The target is a DNA topology modulation protein from Finegoldia. Its binding site is a mostly helical surface, where aromatic and aliphatic side chains lie among charged ones.

Target sequence: MKISIIGYSASGKSTLAQDISQTYDLPLLHLDQVNITENWQERDLDEAINIVENFMKQDDWVIDGNYDKLKKTERLALSDIIVFLNFNRFNCLARAIKRYIKYHGKTRESMAENCPEKLDFEFIKWILIDSRSKKKRENYANMKKHYSHKWIQINNQEELTKFKKYLQRSNVSL

The starting design is a minibinder of 76 residues with three helices: SALSEQDQANAAGQLPVMKDFGDSASADEKALTLRLKRNLRRGFKNKIAGITDPDERADYQAMDRAFARMRDAALS

Predicted starting complex, target first:
């Protein structure tokens, strides 16, 4: 079972990935940890690609993140299920504010060591504007069209809660 | 661009969520929210002052207003 979790920043991808990994006993990779090493340092791109390629050789996995440069076409093609967290920009902003207050000065499990939670102007701009460009929205629409047979889109918290309950009932075939 | 009607509705829809968070927040969490209000407001104000493109300025003003409303809901 191979699952890709994609979505906008601060949409809850990492938490959902952890829940799925624990529920189904699947290996988990957070692409933020592949791209960003200790102390907010970016990993060499070729090294990051190699990590993802080697991880995808396993029979089962959950991969959390977008990162076009980290073999996205291959990840999505190999996936049995693609979960898209399509939360609106203001829901994501609310989540980011709450997360910053909860984790101020701490590092989330989905991040490399010593990467304290930040909420600065550039991240707010990314949440509200830069990640929502026409091109980026069109790319998601094209992926949905191409992968429609394995696409699960979650547009709000109610749908996320229903999806999690569905998984928890489960002898559900993914 | 300024916020569309759907964007305004989506932003307003988060105000109850932020109020519920604020109602359950500890004193330390409230204090952190107040510091966030002051520090990021200064950042937006300084950035907006330097923008000459009217469309870009309007986008930043809309961001500042949306963020301020959510922050204030968490404090109320």
């Amino acid at each position: 079972m191979k699952i890709s979790i994609i979505g906008y920043s601060a949409s809850g991808k990492s938490t959902l990935a952890q829940d799925i990994s624990q529920t189904y006993d699947l290996p988990l990779l957070h692409l933020d940890q592949v791209n960003i090493t200790e102390n907010w340092q970016e990993r060499d791109l070729d090294e990051a690609i190699n990590i993802v390629e080697n991880f995808m050789k396993q029979d089962d996995w959950v991969i959390d993140g977008n990162y076009d440069k980290l073999k996205k076409t291959e990840r999505l093609a190999l996936s049995d299920i693609i979960v898209f967290l399509n939360f609106n920009r203001f829901n994501c902003l609310a989540r980011a504010i709450k997360r910053y207050i909860k984790y101020h000065g701490k590092t989330r499990e989905s991040m490399a060591e010593n990467c304290p939670e930040k909420l600065d102007f550039e991240f707010i701009k990314w949440i509200l504007i830069d990640s929502r460009s026409k091109k980026k929205r069109e790319n998601y629409a094209n992926m949905k069209k191409h992968y429609s047979h394995k696409w699960i889109q979650i547009n709000n918290q109610e749908e996320l809660t229903k999806f999690k309950k569905y998984l928890q009932r489960s002898n559900v075939s993914l | 661009s300024a916020l569309s009607e759907q964007d305004q509705a989506n932003a307003a829809g988060q105000l109850p969520v932020m109020k519920d968070f604020g109602d359950s927040a500890s004193a330390d969490e409230k204090a952190l929210t107040l510091r966030l209000k002051r520090n990021l407001r200064r950042g937006f104000k300084n950035k907006i002052a330097g923008i000459t493109d009217p469309d870009e300025r309007a986008d930043y003003q809309a961001m500042d207003r949306a963020f301020a409303r959510m922050r204030d809901a968490a404090l109320s």

On the target, one stretch of the site runs from N88 to H104 and includes F90, L93, I97 and I101. The other runs from L119 to D130 and includes F121, I124, L128 and I129. All structures and binding outcomes here are computational estimates, and none has been measured. Each mutant is made from, and compared with, the best design so far, called the reference.

## Serine at 21

What happens with F to S at position 21, in the binder's first helix? The mutant ranks far worse, and the starting design remains the reference. The binder's F21 lies against target K98 and I101, whereas the serine mutant cannot be placed reliably on the target. A small hydroxyl side chain probably cannot replace a ring that covers both an isoleucine and the hydrocarbon stem of a lysine.

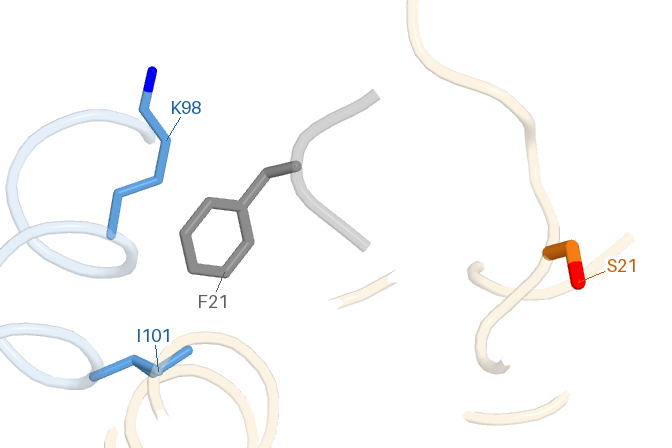
F to S at position 21, overlaid on the reference pose, with the old side chain in gray, the new one in orange, and target K98 and I101 in blue. These views use one predicted model apiece and draw its polar contacts as dashes; the text counts only contacts that most of the models share.

## Glutamine at 63

How does the third helix take M to Q at position 63? This edit is predicted to impair binding severely and is dropped. Methionine meets target L128 and I129, but with glutamine no trustworthy pose emerges. The two side chains are similar in length, so the likely cost is putting a polar amide against two hydrocarbon partners that offer it no side-chain hydrogen bonds.

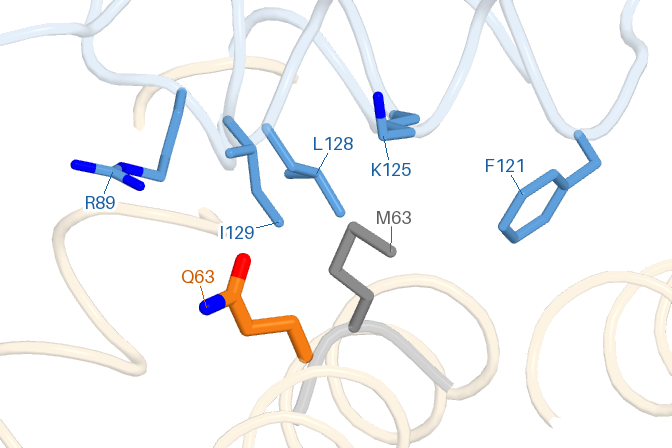
M to Q at position 63, overlaid on the reference pose, with target R89, F121, K125, L128 and I129.

## Lysine at 40

What would you expect from L to K at position 40, in the second helix? The mutant is far inferior by the score, so the reference stands. Leucine touches target D120 and I124, while the lysine mutant has no dependable bound arrangement. Although lysine could in principle pair with aspartate, its long, charged side chain may be hard to accommodate here.

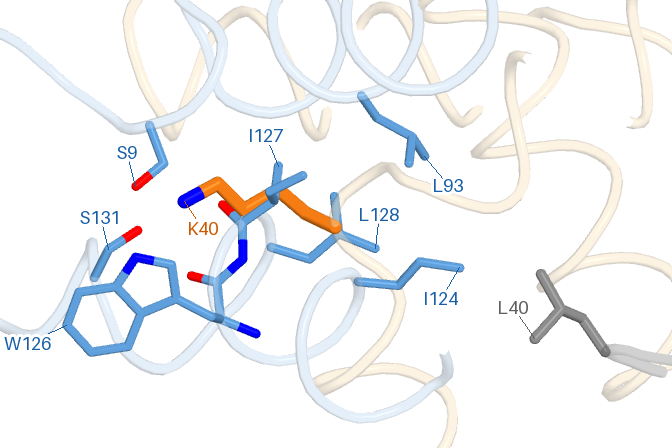
L to K at position 40, overlaid on the reference pose, with target residues including L93, I124, W126, I127 and L128.

## Isoleucine at 40

And what of L to I at position 40? It ranks better, and this mutant becomes the reference. Isoleucine keeps leucine's contacts with target D120 and I124 and adds F121. Elsewhere, binder M63 reaches target R89, and binder K47 comes near the like charge of target K125. Because the two isomers differ only in where they branch, shape is the probable explanation: branching close to the backbone may suit the available space.

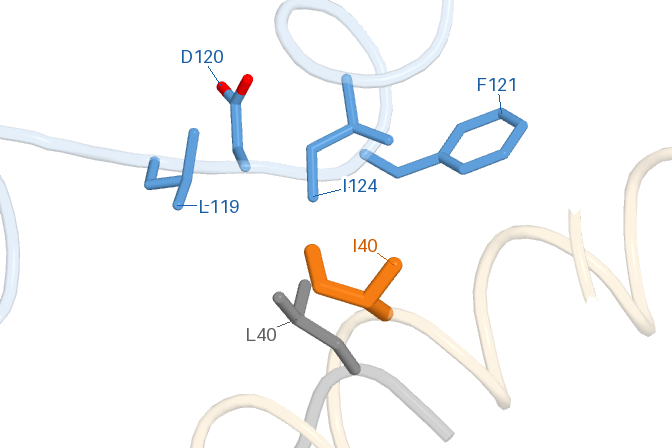
L to I at position 40, with target L119, D120, F121 and I124.

## Methionine at 14

Does Q to M at position 14 matter? The ranking is about the same, and glutamine stays. From the first helix, either side chain rests on target F90, N91 and A94. This suggests that the position uses a flexible chain of about this size and has little need for the amide itself.

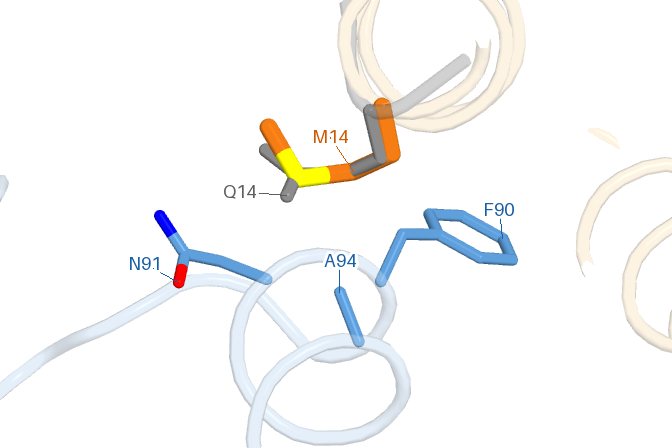
Q to M at position 14, with target F90, N91 and A94.

## Asparagine at 40

Where does I to N at position 40 leave the design? It comes out roughly level with the reference, which keeps isoleucine. Asparagine gives up target D120, F121 and I124 and only grazes L119. Meanwhile, binder N10, F21 and T33 pick up target F90, K102 and I101, respectively. Binder M63 loses target R89 and F90, and binder K47 moves away from target K125. These shifts may offset one another, and hydrophobic packing at position 40 appears dispensable when the side chain is compact.

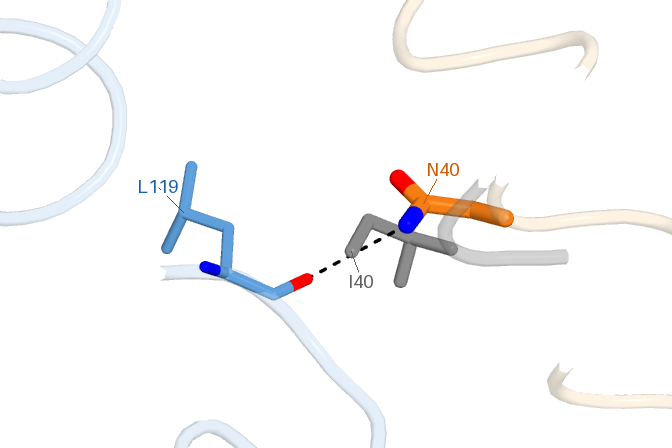
I to N at position 40, with the reference binder overlaid on the new pose beside target L119.

## Valine at 7

What follows from D to V at position 7, early in the first helix? The edit is predicted to destabilize the complex greatly and is set aside. Aspartate forms a salt bridge with target R89 and also touches F90, whereas the valine mutant's placement is uncertain. Valine might suit an aromatic neighbor, but it cannot pair with arginine, so the missing charge is a plausible cause.

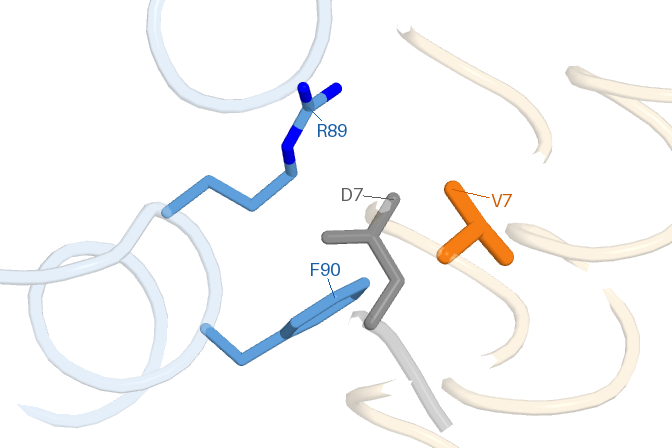
D to V at position 7, overlaid on the reference pose, with target R89 and F90.

## Aspartate at 60

How does Y to D at position 60 fare? It ranks far below the reference, so tyrosine is retained. That tyrosine, in the third helix, lies against target K125 and I129. With aspartate, the prediction settles on no reliable complex. A possible attraction to the lysine apparently cannot substitute for the reach and broad surface of the ring.

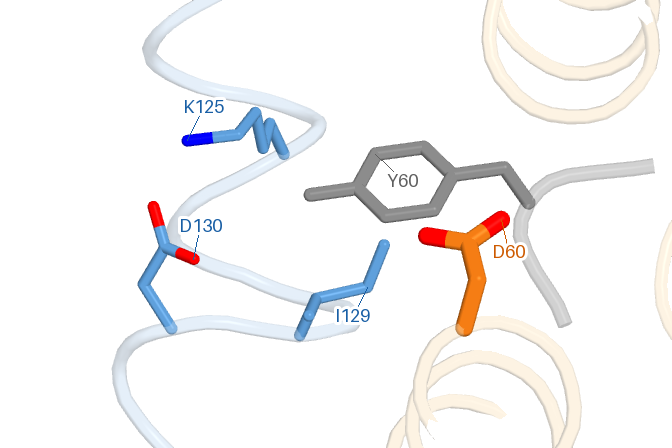
Y to D at position 60, overlaid on the reference pose, with target K125, I129 and D130.

## Methionine at 36

What does L to M at position 36 do in the second helix? Predicted binding is essentially unchanged, and the edit is not carried forward. Both residues contact target I97, Y100 and L119. This largely nonpolar patch seems to accept a branched or an unbranched hydrophobic side chain about equally.

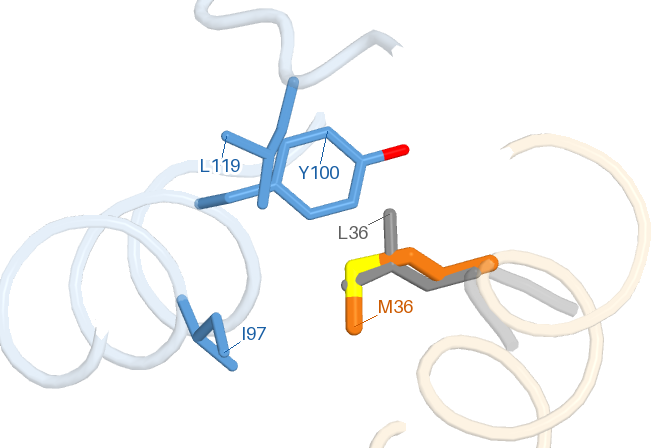
L to M at position 36, with target I97, Y100 and L119.

## Arginine at 40

How would you rank I to R at position 40? By the score it is greatly inferior, and isoleucine remains. In place of isoleucine's fit against target D120, F121 and I124, there is no credible pose to inspect. Arginine echoes lysine, suggesting that the nearby aspartate does not make this spot hospitable to a long, positive side chain.

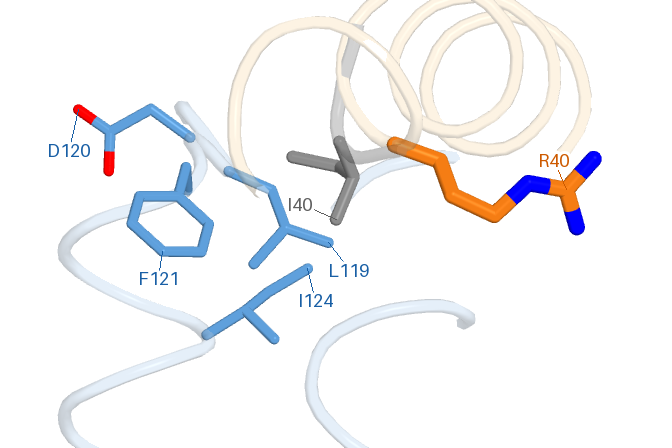
I to R at position 40, overlaid on the reference pose, with target L119, D120, F121 and I124.

## Proline at 27

What is the effect of A to P at position 27? The mutant ranks about even with the reference, so alanine stays. Neither residue makes a lasting contact with the target. Nearby, binder F21 and E29 both gain contact with target K102, E29 through a salt bridge, without an evident benefit. Proline often disrupts helices, but it is probably tolerated here because it sits near the start of the second helix.

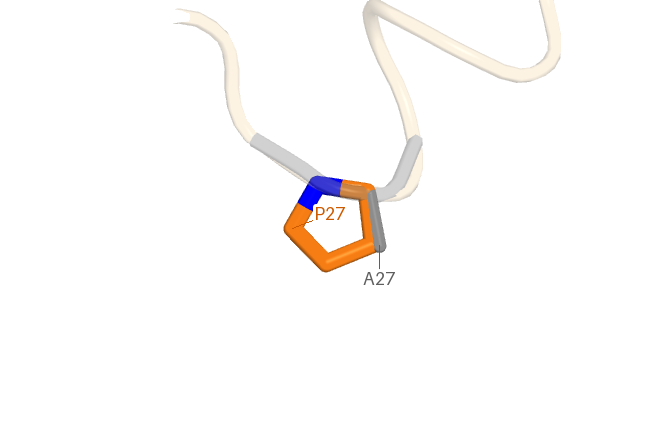
A to P at position 27, with no target residue near enough to be drawn.

## Methionine at 40

How does I to M at position 40 compare? It is predicted to impair binding greatly, and the reference is unchanged. Methionine touches target D120, F121 and I124, just as isoleucine does. Elsewhere, binder Q14 and M18 lose target A94, and binder L36 loses target Y100. Binder L3 and D7 gain packing against target R89, as binder L15 does against target L93.

The local contacts do not explain the result. Taken with lysine and arginine, however, it suggests that a long side chain here disturbs the binder's seating even without a charge.

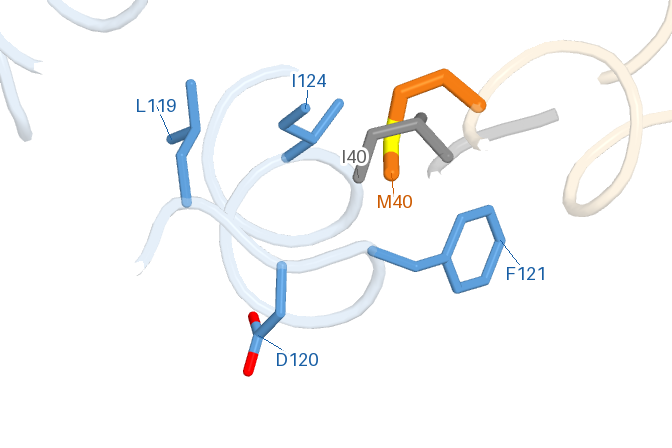
I to M at position 40, with target L119, D120, F121 and I124.

## Isoleucine at 71

What comes of R to I at position 71, in the third helix? This mutant is superior by the score and becomes the reference, carrying I40 with it. Arginine has no consistent partner on the target, whereas isoleucine settles against target I97. Binder M18 loses target K98, and binder F67 loses target I124. The new pairing of two hydrophobic side chains plausibly outweighs those losses by shielding more of the target's nonpolar surface from water.

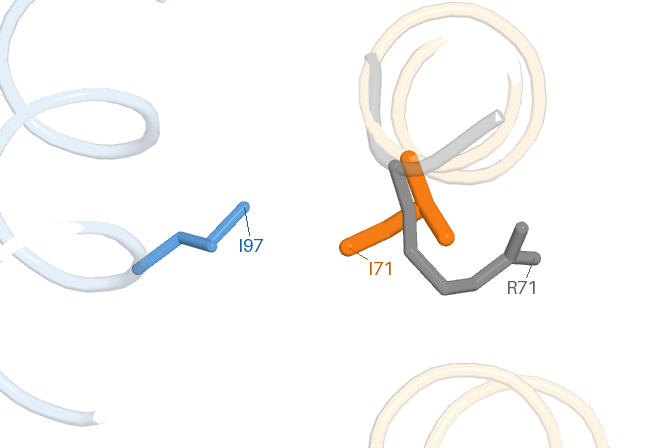
R to I at position 71, with target I97.

## Leucine at 63

Where does M to L at position 63 fall? It is neither clearly superior nor inferior by the score, and methionine is kept. Leucine preserves the contacts with target F90, L128 and I129 but not R89, while binder A66 and M70 lose target F90. Set beside the glutamine mutant, this suggests that nonpolar character matters more here than exact shape.

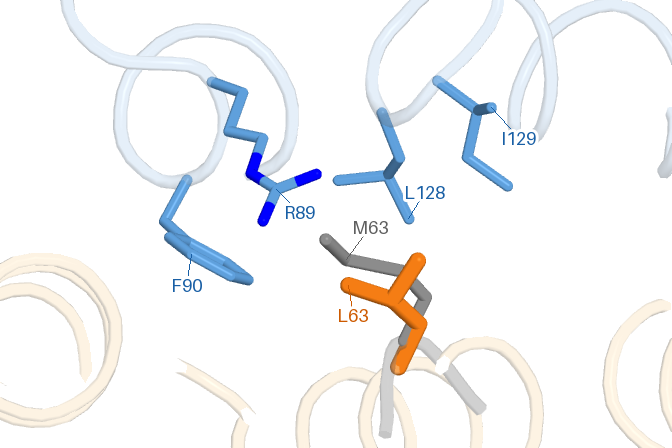
M to L at position 63, with target R89, F90, L128 and I129.

## Methionine at 11

Does A to M at position 11 shift the prediction? The modelled complex is about as stable as before, and the reference stands. This first-helix position touches target F90 with either residue. The longer side chain finds no new partner, which may be why its extra surface brings no advantage.

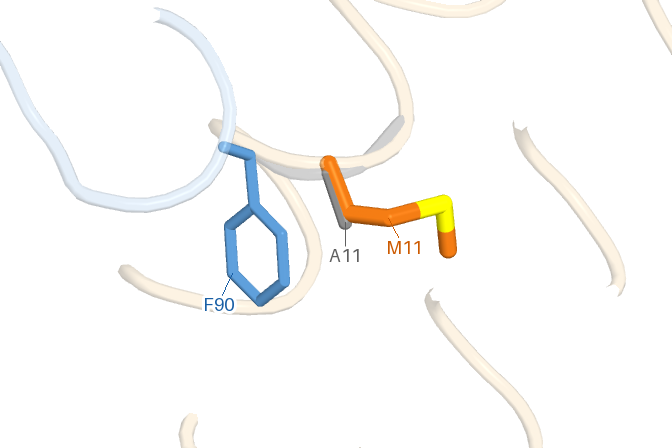
A to M at position 11, with target F90.

## Leucine at 11

What about A to L at position 11? It also ranks alongside the reference and is not adopted. Leucine contacts target F90 as alanine does, while the binder's nearby Q14 loses target A94. There seems to be room for bulk at this position, but little reward for it.

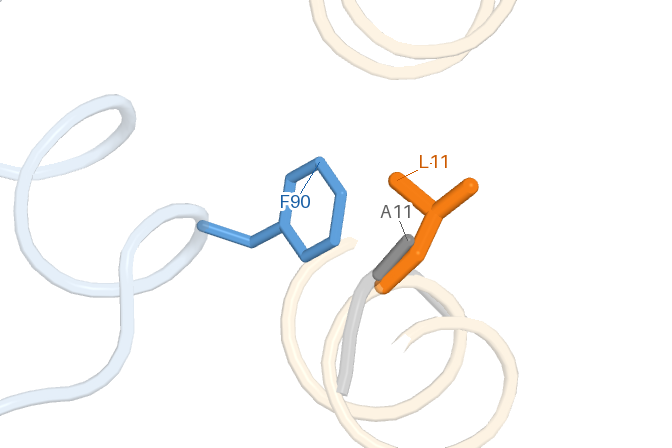
A to L at position 11, with target F90.

## Tryptophan at 14

How does the design respond to Q to W at position 14? It ranks worse, so glutamine remains. Glutamine lies across target F90, N91 and A94. Tryptophan keeps F90, exchanges packing on N91 for a backbone hydrogen bond, and loses A94.

Farther away, binder F67 and M70 gain target I124 and I97, respectively, while binder L36 and Y60 lose target I97 and I129. Binder K47 also parts from target K125. Since methionine is tolerated here, the trouble is probably the large, rigid ring rather than the loss of the amide.

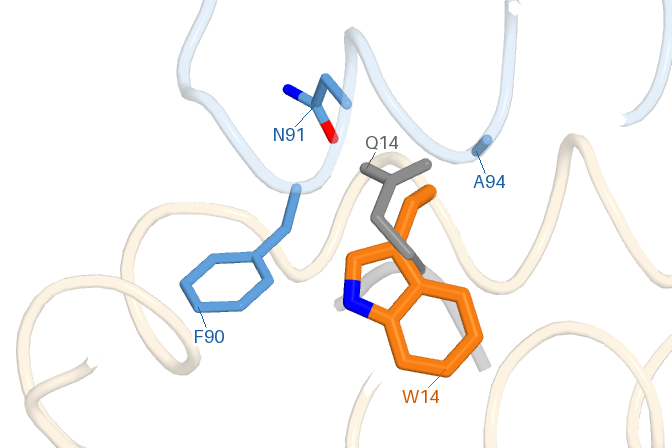
Q to W at position 14, with target F90, N91 and A94.

## Isoleucine at 10

What do you make of N to I at position 10, in the first helix? The edit is predicted to destabilize the complex and is not kept. Asparagine meets target N88, but isoleucine contacts target F90 instead. Binder M18 regains target K98, while binder Q14 loses target A94 and binder I71 loses target I97. One reading is that a hydrophobic side chain, drawn toward the aromatic ring, shifts the binder at the expense of packing elsewhere.

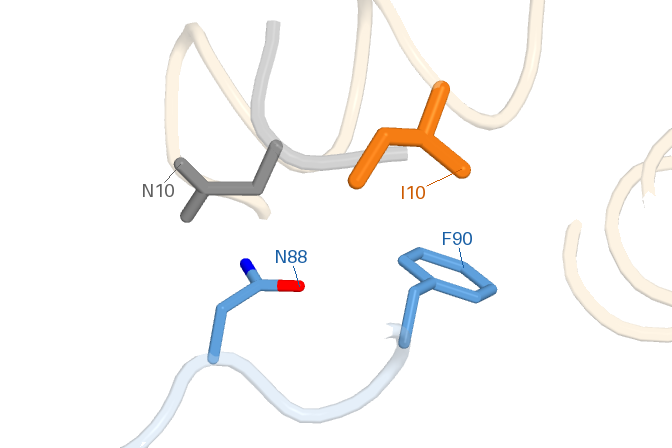
N to I at position 10, with the reference binder overlaid on the new pose beside target N88 and F90.

## What the target favors

The best design overall combines L to I at position 40 with R to I at position 71. It ranks far better than the starting design, and its interface is predicted with confidence.

Its sequence is: SALSEQDQANAAGQLPVMKDFGDSASADEKALTLRLKRNIRRGFKNKIAGITDPDERADYQAMDRAFARMIDAALS

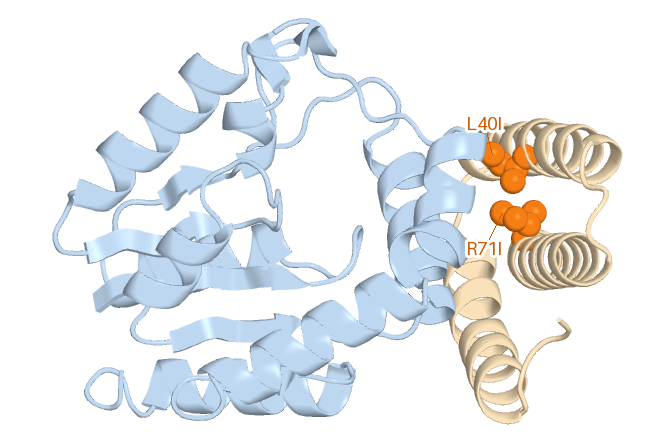
The whole final complex, with the target in pale blue, the binder in pale orange, and the side chains that differ from the start as orange spheres.

The predictions favor a broad hydrophobic face supported by a few polar contacts. They favor aromatic rings at binder position 21, against target K98 and I101, and at position 60, against target K125 and I129. Methionine or leucine serves at position 63, beside target L128 and I129, and at position 36, beside target I97, Y100 and L119. Isoleucine is preferred to arginine at position 71, where it reaches target I97. Position 40 appears to call for a compact side chain, with isoleucine ahead of leucine and asparagine about level with isoleucine.

In the binder's first helix, the favored polar residues are D7, paired with target R89, and N10, next to target N88. Position 14 accepts glutamine or methionine, and position 11 accepts alanine, methionine or leucine.

The predictions argue against long side chains at position 40, charged or not, and against small polar replacements for the rings at 21 and 60. They also disfavor glutamine at 63, tryptophan at 14, and branched hydrophobic residues in place of the polar ones at 7 and 10.